Researcher: The target is a DUF6881 domain-containing protein, possibly just one domain of it: MAIQYYRRRWTESRGDEFSSWGPATYYFEVGDDGWPTRQIEIYDSGPTLRYGPGHEEDVFGLSAQARLDQLEDWQPWAISKAEFEQAWQDMH

The starting binder is a nanobody: QWQLVESGGGLVQAGGSLRLSCTASGFIFRFLNLGWYRQTAGNEREWVALITTDGSTEYADSVKGRFTISRDNAKNTVYLQMNSLKPEDTAVYYCTAKVAILGPLSVEYWGQGTPVTVSS

This is the structural model for those sequences.
């Protein structure tokens, strides 16, 4: 199984004290075992958050705690590695 | 490996009280919204109560004023205090946990359930 990359718009606000950040665009790098290994959250009215090895949790949130392949079919949101890497490197 | 373990169920007479507990492991507990559902034989699971990460609570109309949900983050435990129990409260009670802030990956996890029987 190959490493997969996804981008998904999430139109619901957070359910915590940062709900004023509004909707977000989520990016995931997903290992061949179905677990996310890197994660980006780009909020419309808030920050960009990054999670991955060495930074799996902070005051704002945490790395995903679920296998993507056990939740639903994520293929509609598939993107290239290059697109993911560009988003990972962007400064906001 | 995550776990949700309920306890405190049993047989009680109408008008009595029970306190259900659910201990969560394998989670970062402060990020969990926690809840209780119940199910009677042959029926869909019914939502009972919710406690959010900030401690806000919500209840189904059928239990308001009788049931209280609470959490103890130091013990990774959510509670359901059930007072003034009625035979209609007889069900299997399920603890649930959901990571509140993961957007499309906010998955709801379920315990095995603890049976409660309220006799008349």

What is the site like?

Modeller: Numbering runs sequentially along each chain, not by an antibody scheme. The target's strands present Arg8, Trp10, Tyr26 and Phe28, and its loops add Arg14 to Glu17, Glu57 to Arg67, Leu71 and Trp74. All structures and binding outcomes here are computed rather than measured.

Researcher: Tell me if the binder substitution p.Val99Tyr compromises binding.

Modeller: Val99, in CDR3, has no assignable contacts because the starting binder cannot be placed reliably. Predicted binding strengthens greatly, and this mutant becomes the incumbent, the design we build on. Tyr99 only grazes target Gln65, so its contacts don't explain the gain.

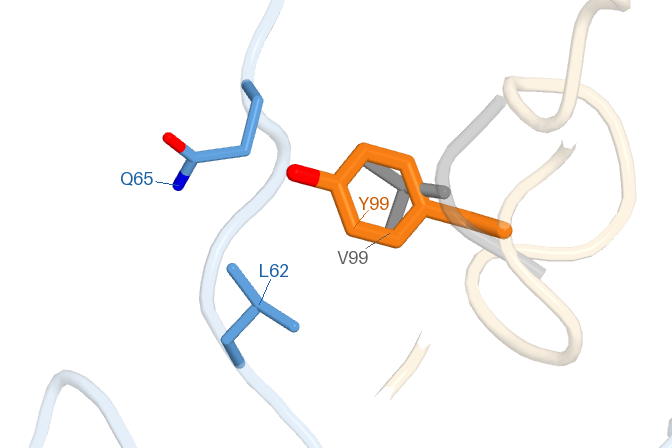
The p.Val99Tyr site, with the old side chain gray, the new one orange, and target Leu62 and Gln65 blue. Only one of the repeated predictions is pictured each time, with dashes for its possible hydrogen bonds; the discussion ignores those that don't recur across predictions.

Researcher: Say we engineer in p.Gly103Phe. Gain, loss or no real change?

Modeller: Gly103, in CDR3, hydrogen-bonds through its backbone to target Tyr26. A large predicted loss. The mutant has no dependable pose, perhaps because the loop needs glycine's small size or flexibility.

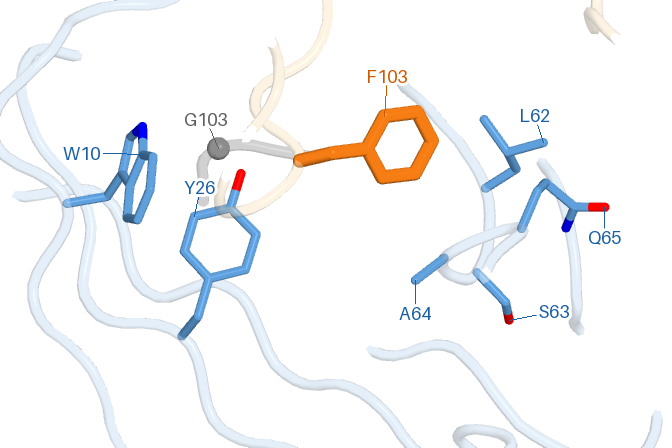
The p.Gly103Phe site with target Trp10, Tyr26 and Leu62 to Gln65.

Researcher: Is p.Pro104Leu an improvement over the incumbent?

Modeller: Pro104, in CDR3, nestles against target Arg8, Trp10, Tyr26 and Trp74. No, it's a long step backward in predicted binding, with no clear placement. Proline's ring probably fits those aromatics while holding the loop in shape.

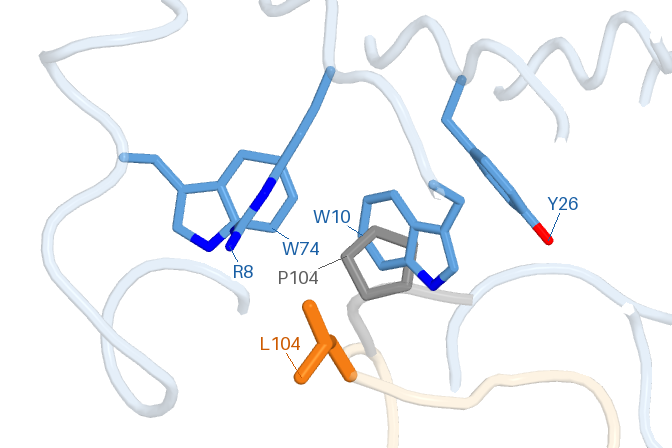
The p.Pro104Leu site with target Arg8, Trp10, Tyr26 and Trp74.

Researcher: Tell me if p.Phe31Tyr + p.Tyr99Val compromises binding.

Modeller: Phe31, in CDR1, lies along target Val59 to Leu62, and binder Tyr99 grazes Gln65. Yes, predicted binding suffers severely, and the pose becomes uncertain. Restoring Val99 could be enough to cause that, so Tyr31 can't be judged separately.

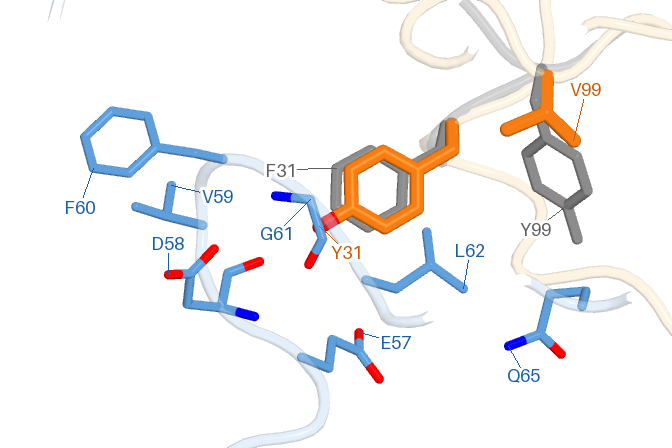
The p.Phe31Tyr + p.Tyr99Val mutant laid onto the incumbent's pose, with target Glu57 to Leu62 and Gln65.

Researcher: Say we introduce p.Ala100Asp. Gain, loss or no real change?

Modeller: Ala100, in CDR3, touches target Gly15 and Asp16, with a backbone-to-backbone hydrogen bond to Gly15. No real change is predicted, and the incumbent stays. Asp100 only brushes target Arg14, and binder Gly103 loses its bond to Tyr26. New packing may compensate: binder Tyr99 against Leu62, and binder Ile101 against Arg14 and Asp16.

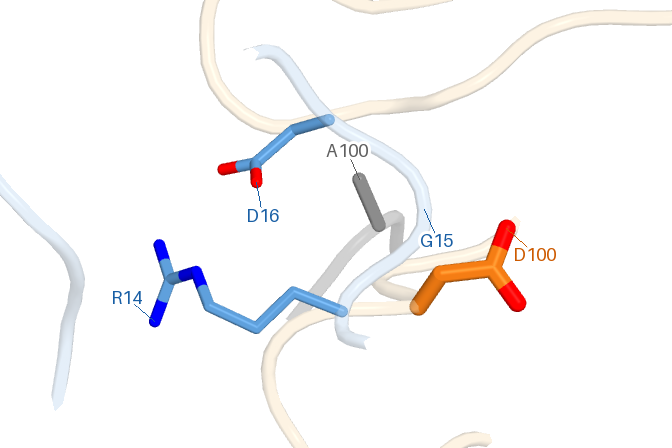
The p.Ala100Asp site with target Arg14, Gly15 and Asp16.

Researcher: Does p.Ile28Thr improve on the incumbent?

Modeller: Ile28, in CDR1, rests on target Leu62. Yes, it's a predicted improvement and the new incumbent. Threonine is smaller and more polar but rests on the same leucine, so the contacts leave the gain unexplained.

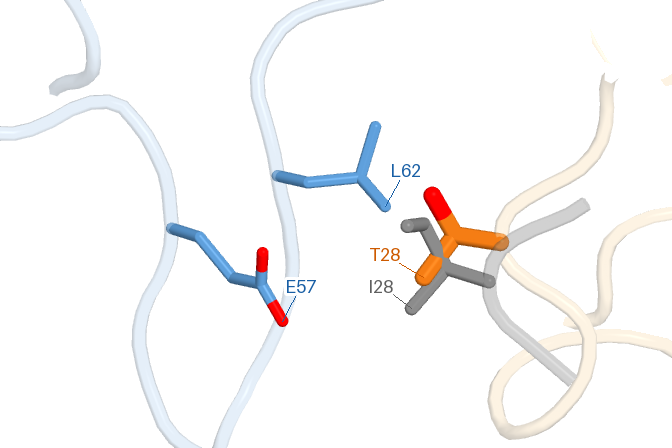
The p.Ile28Thr site with target Glu57 and Leu62.

Researcher: Tell me if p.Phe31His compromises binding.

Modeller: Phe31 now lies against target Phe60, Gly61 and Leu62. Yes, modelled binding is weaker. His31 keeps only Leu62, and binder Arg30 loses its hydrogen bond to the backbone of target Asp58. The smaller, polar ring probably covers this nonpolar stretch less well.

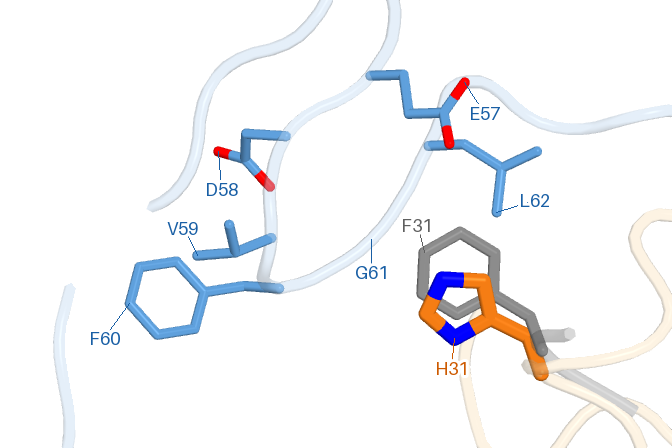
The p.Phe31His site with target Glu57 to Leu62.

Researcher: Suppose we make p.Gly103Ile. Gain, loss or neither?

Modeller: Gly103 offers its backbone bond to target Tyr26. A predicted loss. Ile103 reaches target Trp10, Glu12 and Arg14, and binder Leu105 meets Ala64, but that bond disappears and binder Pro104 leaves Arg8. A branched side chain may shift the loop out of position.

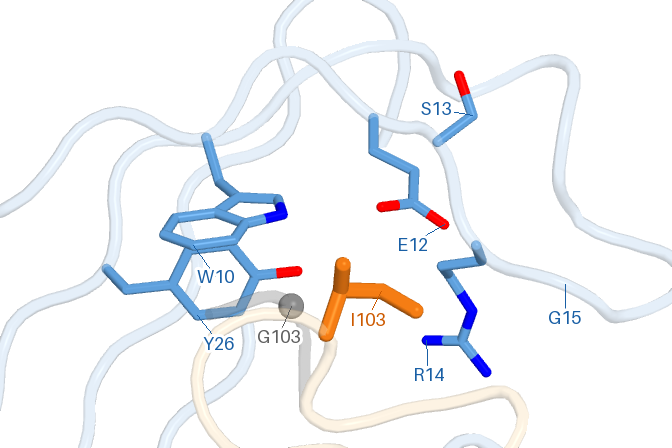
The p.Gly103Ile site with target Trp10, Glu12 to Gly15 and Tyr26.

Researcher: Is p.Pro104Gln an improvement over the incumbent?

Modeller: Pro104 sits among target Arg8, Trp10, Tyr26 and Trp74. No, it's a major predicted setback, with no trustworthy pose. A flexible, polar chain seems a poor replacement for a compact ring amid aromatics.

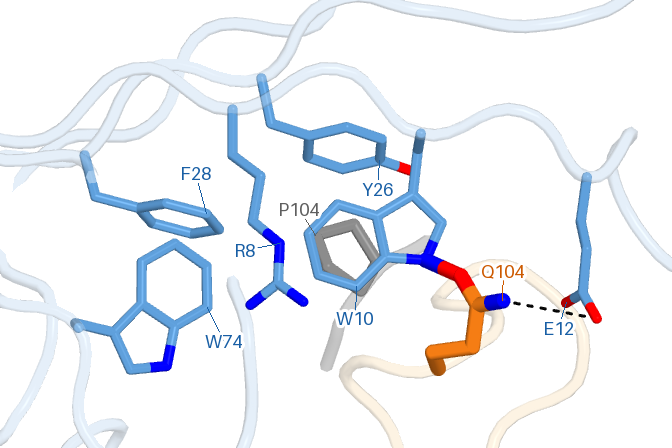
The p.Pro104Gln site with target Arg8, Trp10, Tyr26 and Trp74.

Researcher: Tell me if p.Leu102Ile + p.Gly103Phe compromises binding.

Modeller: In CDR3, Leu102 touches target Ala64 and Gly103 bonds to target Tyr26. Yes, predicted binding falls sharply. Ile102 touches target Leu62 and Ala64, while Phe103 contacts target Trp10, Ser13, Arg14 and Tyr26 without the hydrogen bond. Binder Leu105 gains Ala64, and binder Ala100 loses Asp16. Phe103 is the likelier cause, given its earlier result alone.

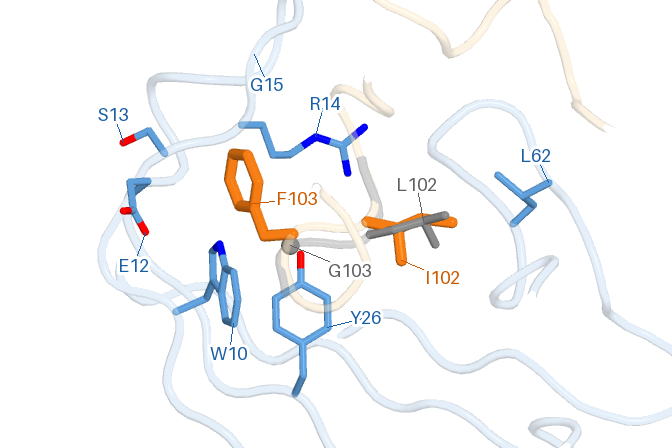
The p.Leu102Ile + p.Gly103Phe sites with target Trp10, Arg14, Tyr26 and Leu62.

Researcher: Say we engineer in p.Ala100Pro + p.Gly103Tyr. Gain, loss or no real change?

Modeller: Ala100 holds target Gly15 and Asp16, and Gly103 bonds to target Tyr26. A large computed loss. Pro100 makes no lasting contact, while Tyr103 keeps the bond and touches target Trp10. Binder Tyr99 gains Leu62 and Gln65, and binder Ile101 gains Arg14, but binder Asn33 loses its hydrogen bond to the Gly15 backbone. Either substitution could distort the loop, and keeping the Tyr26 bond appears insufficient.

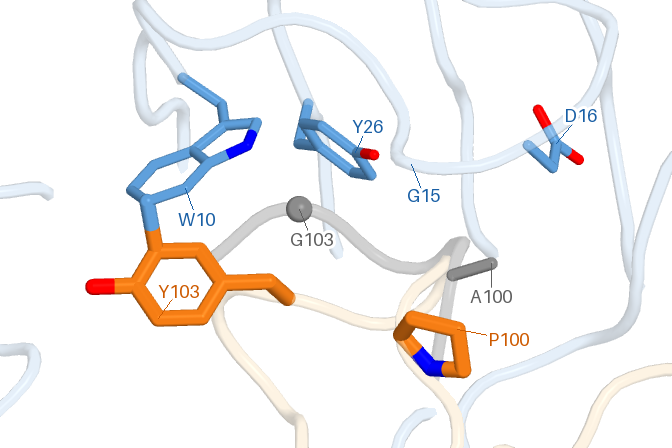
The p.Ala100Pro + p.Gly103Tyr sites with target Trp10, Gly15, Asp16 and Tyr26.

Researcher: With Thr28 in place, is p.Pro104Leu an improvement?

Modeller: Pro104 still contacts target Arg8, Trp10, Tyr26 and Trp74. No, predicted binding is again far worse. Leu104 keeps all but Tyr26, which also loses its bond to binder Gly103, and binder Ala100 leaves Asp16. Binder Tyr99 and Leu102 gain Gln65, and binder Leu105 gains Ala64, suggesting a loop that settles differently without proline.

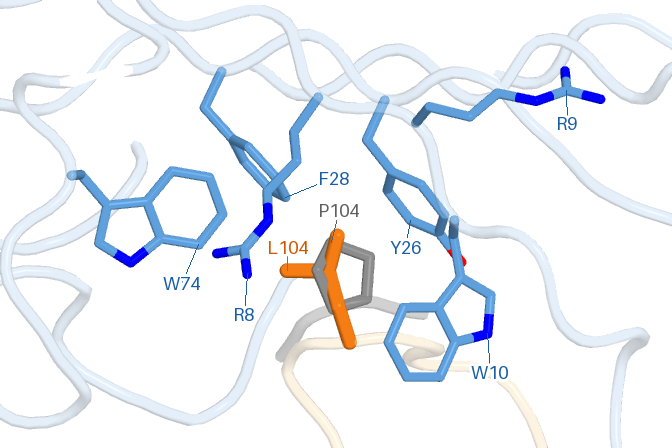
The p.Pro104Leu site with target Arg8, Trp10, Tyr26, Phe28 and Trp74.

Researcher: Tell me if p.Arg30Thr + p.Pro104Tyr compromises binding.

Modeller: Arg30, in CDR1, forms a salt bridge with target Glu57 and bonds to the Asp58 backbone, while binder Pro104 occupies its aromatic cluster. Yes, expected binding drops steeply, and no reliable pose emerges. That fits the other proline replacements, though removing the charge may contribute.

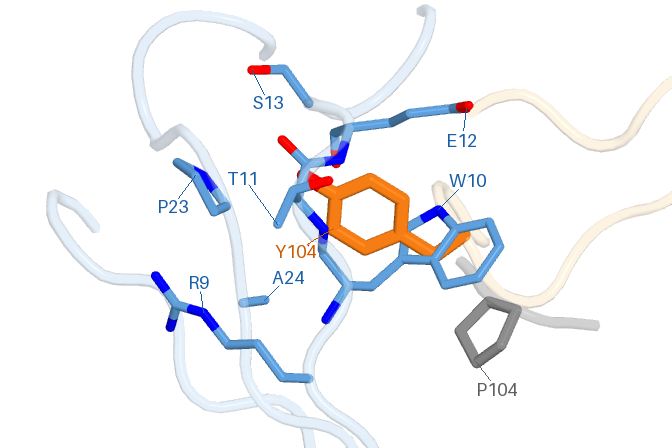
The p.Pro104Tyr site, with the mutant laid onto the incumbent's pose beside target Arg9 to Ser13, Pro23 and Ala24.

Researcher: Say we introduce p.Ile101Ser + p.Leu105Trp. Gain, loss or no real change?

Modeller: In CDR3, Ile101 touches target Gly61 and Leu62, and Leu105 touches target Phe28, Leu68, Leu71 and Trp74. A predicted gain, making this the incumbent. Trp105 keeps leucine's partners, adds target Val30, Pro36 and Ala64, and hydrogen-bonds to the Ala66 backbone. Ser101 only skims the target. Binder Asp54 gains Glu17, and binder Tyr99 gains Leu62 and Gln65. Meanwhile binder Arg30 and Ala100 lose their bonds to the target backbone, and binder Phe31 leaves Phe60. The larger indole plausibly fills the hydrophobic pocket better, but neither substitution is assessed alone.

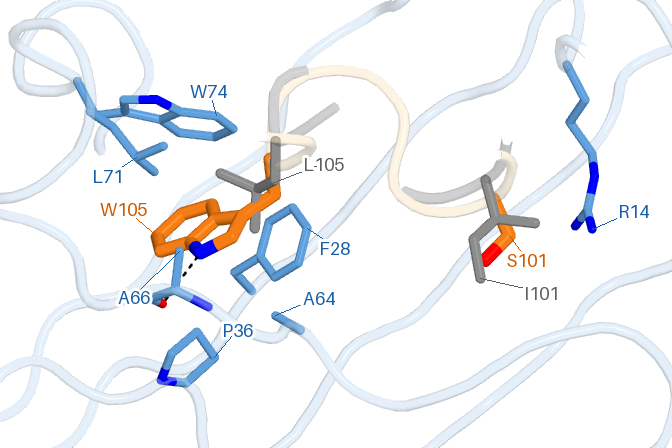
The p.Ile101Ser + p.Leu105Trp sites with target Arg14, Phe28, Pro36, Ala64, Ala66, Leu71 and Trp74.

Researcher: Is p.Tyr99Ser an improvement over this incumbent?

Modeller: Tyr99 now leans on target Leu62 and Gln65. No, it's a big step backward in the predictions. Ser99 scarcely reaches Leu62, although binder Ala100 regains its bond to Gly15. As with valine, a short side chain probably cannot supply the ring's packing or support for the loop.

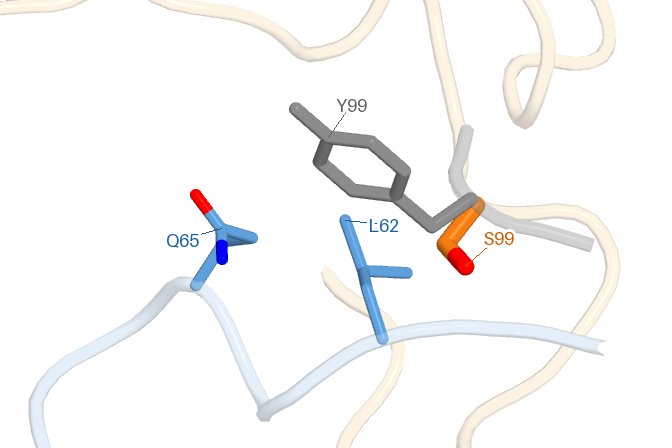
The p.Tyr99Ser site with target Leu62 and Gln65.

Researcher: Tell me if p.Thr53Tyr + p.Tyr99Asn compromises binding.

Modeller: Thr53, in CDR2, touches target Asp16 and hydrogen-bonds to Glu17, while binder Tyr99 covers Leu62 and Gln65. Yes, modelled binding is far weaker, and the placement is unresolved. Losing the ring at 99 may suffice, so the effect of Tyr53 is unknown.

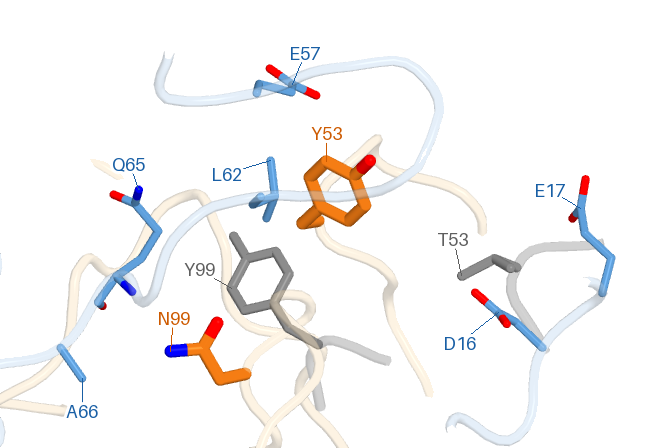
The p.Thr53Tyr + p.Tyr99Asn mutant laid onto the incumbent's pose, with target Asp16, Glu17, Leu62 and Gln65.

Researcher: Which design ranks highest overall?

Modeller: The one carrying p.Ile28Thr + p.Val99Tyr + p.Ile101Ser + p.Leu105Trp: QWQLVESGGGLVQAGGSLRLSCTASGFTFRFLNLGWYRQTAGNEREWVALITTDGSTEYADSVKGRFTISRDNAKNTVYLQMNSLKPEDTAVYYCTAKYASLGPWSVEYWGQGTPVTVSS

Its predicted binding is far better than the start's, with moderate confidence in the interface.

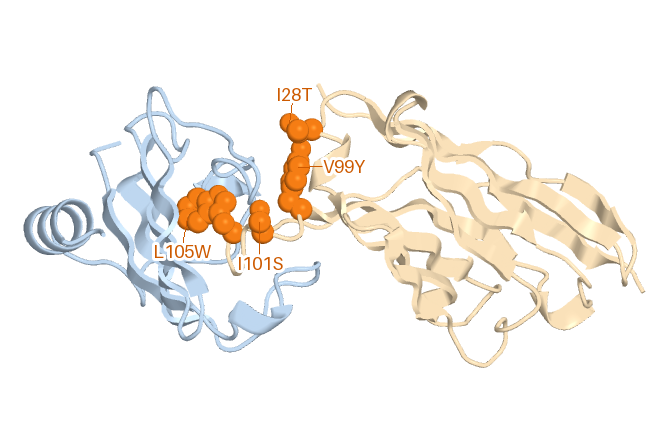
The whole final complex, with the target pale blue, the binder pale orange and side chains that differ from the start as orange spheres.

Researcher: What does this target want from a binder?

Modeller: The predictions favor an interface led by CDR3: tyrosine at 99 against target Leu62 and Gln65, glycine at 103, and proline at 104 among target Arg8, Trp10, Tyr26 and Trp74. They also favor tryptophan at 105, paired with serine at 101, to fill the hydrophobic pocket around target Phe28. Position 100 tolerates aspartate as well as alanine.

In CDR1, they prefer threonine to isoleucine at 28 and phenylalanine to histidine at 31, both beside target Leu62. Polar support comes from binder Arg30, Asn33, Thr53 and Tyr109, which meet target Glu57, Gly15, Glu17 and Gln65 respectively, though no mutant isolates their worth.

The predictions disfavor short side chains at 99, bulk at 103 and replacing Pro104, even where the replacement brings new contacts.